# Designing a minibinder against phosphoglycolate phosphatase

This site on phosphoglycolate phosphatase from Desulfovibrionaceae mixes tryptophan, tyrosine, methionine and proline with charged side chains. A binder has to cover the nonpolar surface without leaving the nearby polar groups short of partners. Every structure and binding effect described here is a computed prediction, not a measurement.

Target sequence: MKDRAILFDWGGTLMTSMPYYMGAGRGWSHVPAVEGVLDAVQALRSSWTIGLASNASESEDDEVRASLDTIGVGAFIDRIYTYRRVGRPKPWPDFWRYVLSDLGMQPSQVVMVGDNYMDDVWGAANVGMHAVWLNLGSPDVRKGDRYRTIHNYSELPGVLADMGFM

Starting binder, 76 residues: MYTREELKEAYDELWEAIQSNDGDGDEEILEMARDIVEQSGDDLDFIYEDIGQRIWEDSDLSDEFIDALFAVLFSK

In silico complex, binder last:
């Protein structure tokens, strides 16, 4: 059992936008992976529990995994936490409390990676987790005691080390 | 308890207060946010994306005050 977890948002973080389910026989819309994300999750798999934390309200876990499989990431995702599964969305504290209880981890052992400051970064940090703001849309850099900014996934290992995850 | 229409109106007033704030209105803004939360019952999920996203993207509020406002808005 690993002693640390890293969670990713879905649209804007793993995939460039939210995919759309087109119905039986048609599958998911084709949405590309965010550049570098497959390499990043591959590098993390040996040391981290890897999860999804998404405000998706309608997708079952197997549908989510099928979407992630279209970009080669699905096999690396150990846990799927959606608004649908949890019953509350990000950034609400009860979303994160459900996740932490299911992982059996303290907040300080868990990192949230996402592109939405309120939902992903503020929300996770507010309950004592660490966070990484993936800012693909501007040169802005923000940081706090529990979070850092990256502009691409090649920077992820460095900020994880900076936050004490070796 | 506010109806959805009343919550939308209260949010619009909050947003106008945020947009007109010259630095003296921080406590009034937090009090308006507390009222929205108190009156929302379980219905605040309906408007959280509008409130949070507009505050983050479109306000001139400091990062520190934005975090304080989020702490009020998402206190439940």
């Amino acid at each position: 059992m690993k002693d640390r977890a890293i969670l990713f948002d879905w649209g804007g973080t793993l995939m460039t936008s939210m995919p759309y389910y087109m119905g039986a026989g048609r599958g998911w819309s084709h949405v590309p992976a965010v550049e570098g994300v497959l390499d990043a999750v591959q590098a993390l798999r040996s040391s981290w529990t890897i999860g999804l934390a998404s405000n998706a309200s309608e997708s079952e876990d197997d549908e989510v995994r099928a979407s992630l499989d279209t970009i080669g990431v699905g096999a690396f995702i150990d846990r799927i936490y959606t608004y649908r599964r949890v019953g509350r969305p990000k950034p609400w504290p009860d979303f994160w409390r459900y996740v932490l209880s299911d992982l059996g981890m303290q907040p300080s052992q868990v990192v949230m990676v996402g592109d939405n400051y309120m939902d992903d970064v503020w929300g996770a940090a507010n309950v004592g987790m660490h966070a990484v703001w993936l800012n693909l849309g501007s040169p802005d850099v923000r940081k706090g005691d529990r979070y850092r900014t990256i502009h691409n996934y090649s920077e992820l290992p460095g900020v994880l080390a900076d936050m004490g995850f070796m | 308890m506010y109806t959805r229409e009343e919550l939308k109106e209260a949010y619009d007033e909050l947003w106008e207060a945020i947009q007109s704030n010259d630095g003296d209105g921080d406590e009034e803004i937090l009090e308006m946010a507390r009222d929205i939360v108190e009156q929302s019952g379980d219905d605040l999920d309906f408007i959280y994306e509008d409130i949070g996203q507009r505050i983050w993207e479109d306000s001139d509020l400091s990062d520190e005050f934005i975090d304080a406002l989020f702490a009020v808005l998402f206190s439940k």

The starting binder works mainly through helices 3 and 4. Its L44, D45 and Y48 meet target W92, its F70 and F74 lie against target M118 and W122, and its W56 and D63 reach target R142. Mutations are always in the binder, and each variant is compared with the reference, the best design so far.

## D24->E + W56->V + V72->I

Predicted affinity falls with D24->E + W56->V + V72->I, and the variant cannot be placed reliably. Loop residue D24 and helix 4 residue V72 have no lasting target contact, whereas W56 in helix 3 rests against target Y117, W133 and R142. Valine offers less surface and suits helices poorly, which may contribute, but no mutation is isolated.

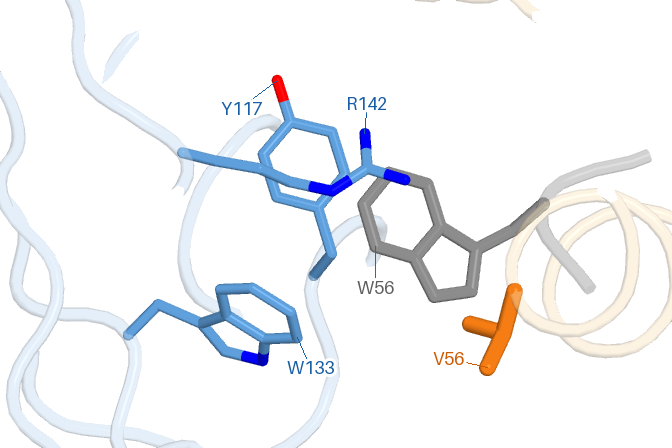
W56->V beside target Y117, W133 and R142, with the old side chain gray, the new one orange and target residues blue. Each close-up shows one of several predicted models, with close polar atoms joined by dashes; the text follows the consensus of the predictions, so the two can differ.

## I18->A + W56->L + A71->K

I18->A + W56->L + A71->K gives a large predicted loss, with an uncertain binding mode. Leucine replaces the ring facing target Y117, and lysine adds length and charge where A71 in helix 4 grazes target W122. I18 in helix 1 is off the interface, so shortening it could matter through the binder's fold.

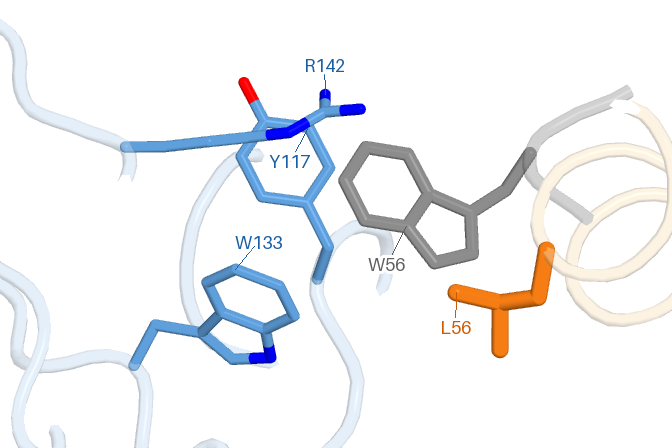
W56->L laid onto the earlier design's pose, with target Y117, W133 and R142.

## D45->N + D67->L + F74->M

With D45->N + D67->L + F74->M, predicted affinity falls sharply and no dependable complex emerges. In the reference, D45 in helix 3 hydrogen-bonds to target W92, D67 in helix 4 to target Y117, and F74 in the terminal loop sits among target P91, W92, M118 and W122. Losing either charge, or the ring, could be costly.

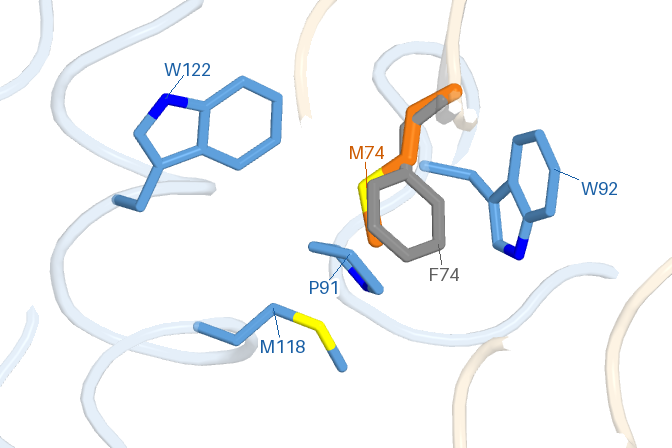
F74->M laid onto the earlier design's pose, with target P91, W92, M118 and W122.

## D45->V + D63->W + F74->V

The result of D45->V + D63->W + F74->V is a predicted loss. V45 touches target P89 but gives up the hydrogen bond to W92. In helix 4, W63 lies against target Y117 and R142 in place of a salt bridge to R142. V74 keeps target W92 and W122 but loses P91 and M118, and binder D67 loses its bond to target Y117. The new nonpolar contacts apparently do not repay these losses.

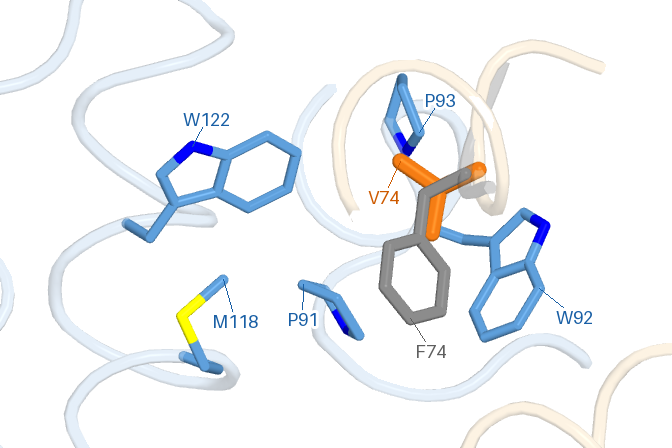
F74->V with target P91, W92, P93, M118 and W122.

## D63->E + F70->M + A71->L

Predicted affinity falls steeply for D63->E + F70->M + A71->L, all in helix 4, and the pose is unreliable. The mutations lengthen the acid paired with target R142, remove the ring covering target Y117, M118 and W122, and add bulk beside W122. Flexible methionine may cover that patch less well than phenylalanine, though its effect cannot be separated.

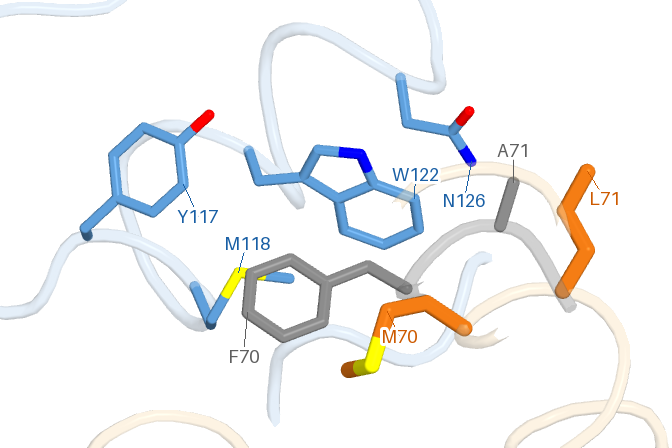
F70->M + A71->L with target Y117, M118, W122 and N126.

## E49->V + Q53->N + K76->R

E49->V + Q53->N + K76->R brings a predicted gain and becomes the reference. In helix 3, E49 has no persistent contact, while V49 brushes target P89 through W92, M118 and D119. The shorter amide of N53 turns a glancing contact with target N116 into a hydrogen bond. Terminal R76 only skims target R88 and W92, and binder F46 gains contact with target P89. The new bond and the removal of an acid near target D119 are both plausible causes.

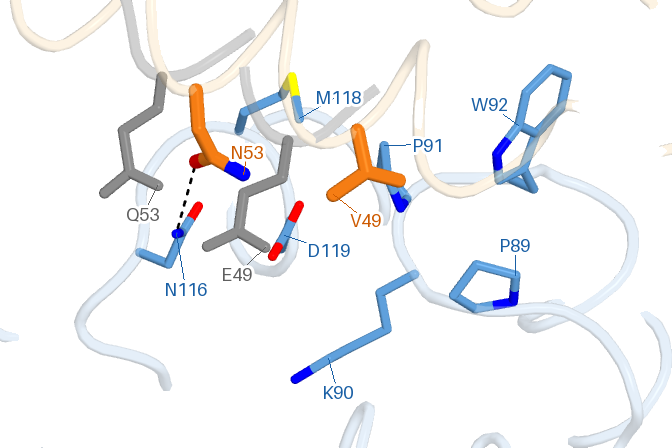
E49->V + Q53->N with target P89, K90, P91, W92, N116, M118 and D119.

## F46->M + Y48->A + A71->K

Predicted affinity rises with F46->M + Y48->A + A71->K, and all three are carried forward. In helix 3, M46 keeps the contacts with target Y83 and P89, and A48 still meets target W92 without a ring. K71 lies against target W122, which alanine only grazes. Binder N53 adds a hydrogen bond to target D119, D67 switches its bond from target Y117 to W122, and W56 leaves target W133. Smaller side chains may let the helices settle differently, but the credit belongs to the set.

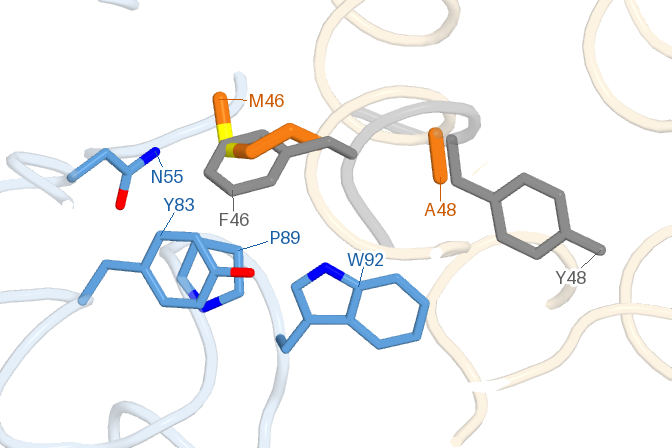
F46->M + Y48->A with target N55, Y83, P89 and W92.

## L7->A

L7->A alone yields a predicted gain and joins the reference. Neither side chain at this helix 1 position holds a target contact, but binder V49 now rests on target W92. The effect is presumably indirect, and the contacts do not show how it arises.

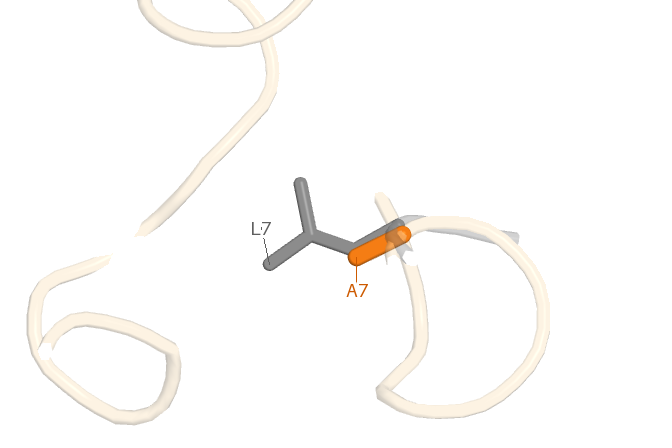
L7->A, with no target residue close enough to draw.

## M1->S + Y2->M + S40->P

M1->S + Y2->M + S40->P leaves predicted affinity about level, so the reference stays. These loop positions remain off the interface. Binder R76 gains contact with target W92 and hydrogen bonds to D94 and R97, perhaps offsetting the loss of binder D42's salt bridge to target R88 and V49's contact with W92.

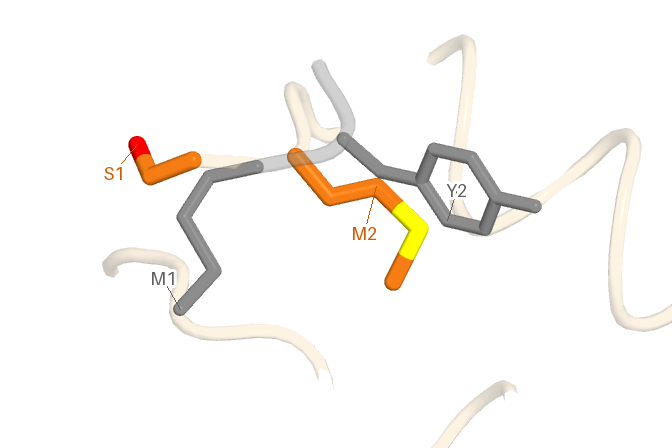
M1->S + Y2->M, with no target residue close enough to draw.

## W56->L

Predicted affinity holds steady with W56->L, which is not adopted. Leucine meets target Y117 just as tryptophan does, suggesting that a medium nonpolar side chain suffices in this reference.

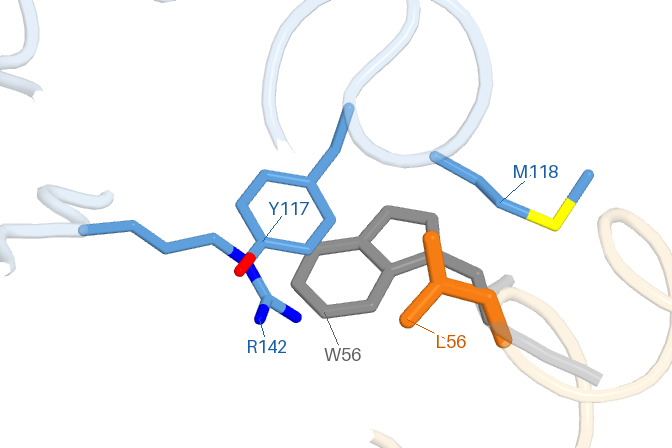
W56->L with target Y117, M118 and R142.

## Y2->M

Y2->M makes no appreciable predicted difference and is set aside. Neither residue engages the target from this loop.

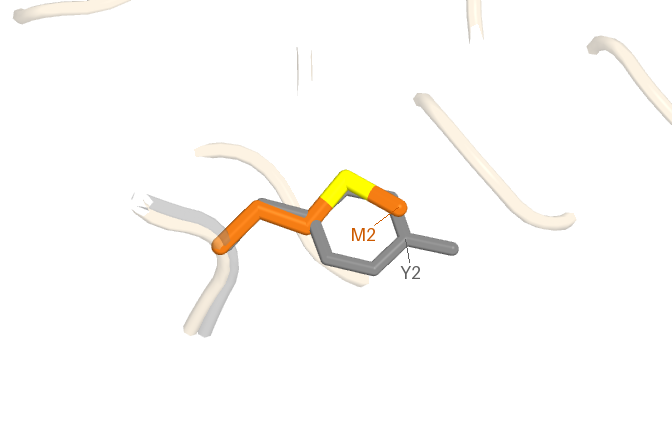
Y2->M, with no target residue close enough to draw.

## V37->A

For V37->A, predicted affinity is essentially unchanged, and the reference stands. This helix 2 position stays clear of the target. Binder V49 loses target W92, while R76 gains a backbone hydrogen bond to target D94.

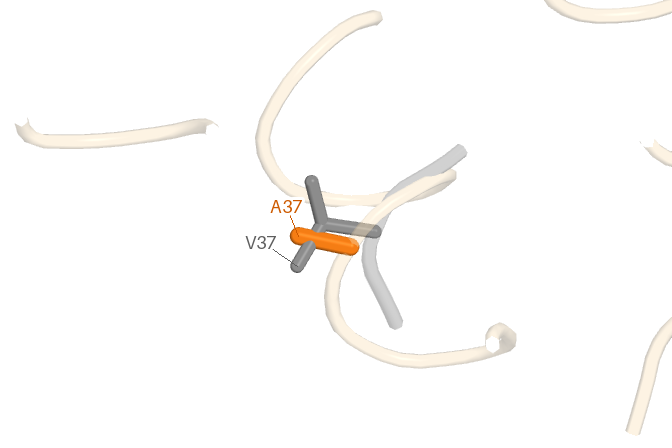
V37->A, with no target residue close enough to draw.

## M1->S + I18->A + L69->V

A large predicted loss follows M1->S + I18->A + L69->V. S1 only brushes target R88, and positions 18 and 69, in helices 1 and 4, remain off the interface. Yet binder D42 loses its salt bridge to target R88, and A48 and V49 leave target W92, as binder Y2 moves onto W92 and D43 onto target Y83. Shrinking I18 and L69 may disturb the binder's internal packing. Both variants containing I18->A show large predicted losses, making it a suspect, though it is never tested alone.

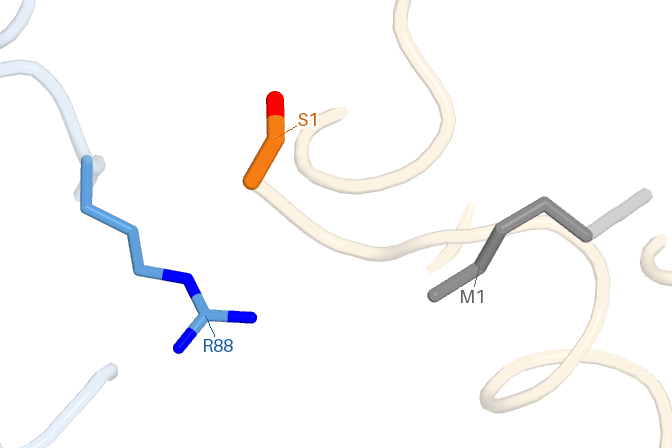
M1->S with target R88, the old binder laid onto the new pose.

## M1->S + W56->L + D63->E

M1->S + W56->L + D63->E is neutral in predicted affinity and is not kept. S1 makes no lasting contact, L56 reaches target M118 as well as Y117, and E63 loses the salt bridge, only grazing target R142. That bridge therefore seems dispensable here, unless other changes compensate.

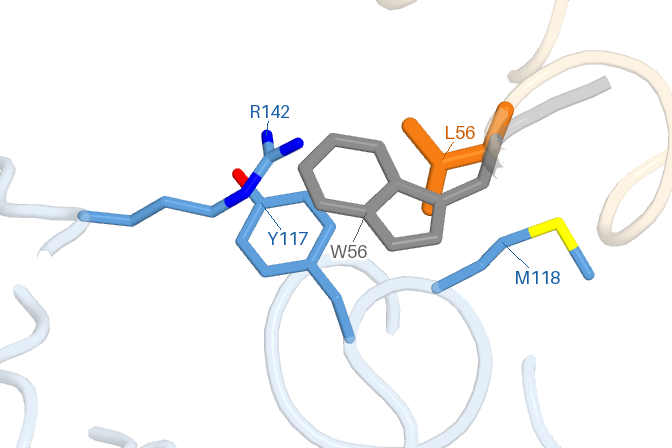
W56->L with target Y117, M118 and R142.

## D45->T + A48->G + R76->P

Under D45->T + A48->G + R76->P, predicted affinity falls a long way. T45 keeps target W92 but loses the aspartate's salt bridge to R88 and contact with P89. G48 and binder V49 both lose target W92, and P76 lacks arginine's backbone hydrogen bond to target R88. A weaker hold on this target loop is the likely cause, and glycine may also loosen helix 3.

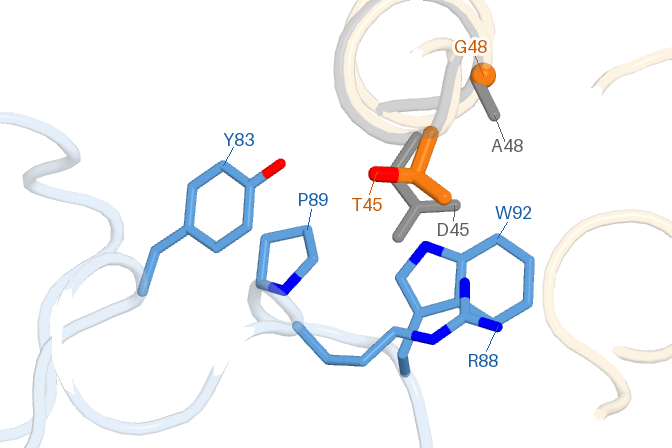
D45->T + A48->G with target Y83, R88, P89 and W92.

## R76->E

R76->E produces neither a clear predicted gain nor a loss, and R76 stays. Glutamate removes a positive charge near target R88, touches target P93 and forms a salt bridge with R97, while binder S75 gains a backbone hydrogen bond to target W92. The backbone bond to R88 disappears, so the exchange may roughly balance.

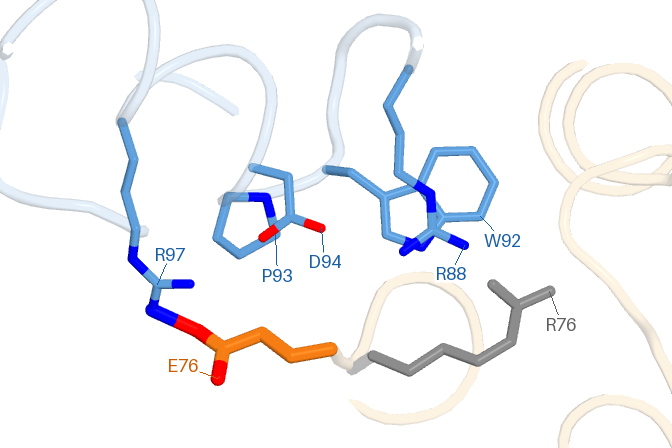
R76->E with target R88, W92, P93, D94 and R97.

## What the predictions favor

The best design carries L7->A + F46->M + Y48->A + E49->V + Q53->N + A71->K + K76->R. Its predicted affinity is far above that of the start, and its interface is modelled with confidence.

Final binder: MYTREEAKEAYDELWEAIQSNDGDGDEEILEMARDIVEQSGDDLDMIAVDIGNRIWEDSDLSDEFIDALFKVLFSR

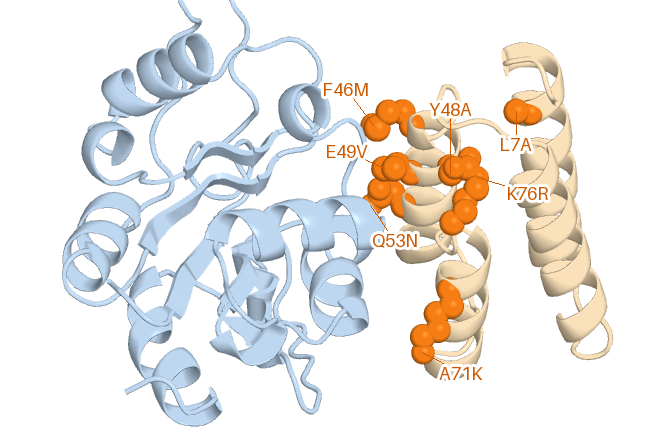
The final complex, with the target pale blue, the binder pale orange and side chains that differ from the start as orange spheres.

The predictions favor nonpolar cover for the target's exposed rings: binder M46 against target Y83 and P89, compact A48 and V49 against W92, and F70 and F74 over M118 and W122, with K71 alongside W122. Binder position 56 accepts tryptophan or leucine against target Y117.

Around this patch, they favor acids at binder positions 42 and 45 for target R88, a short amide at 53 for target N116 and D119, and aspartate at 67 for target W122. The salt bridge from binder D63 to target R142 looks less important, and position 76 tolerates either charge.

The changes to avoid are replacing binder D45, D67, F70 or F74, putting glycine at 48 or proline at 76, and shrinking I18 or L69. Each appears only in variants with predicted losses, but always alongside other mutations, so its individual cost remains uncertain.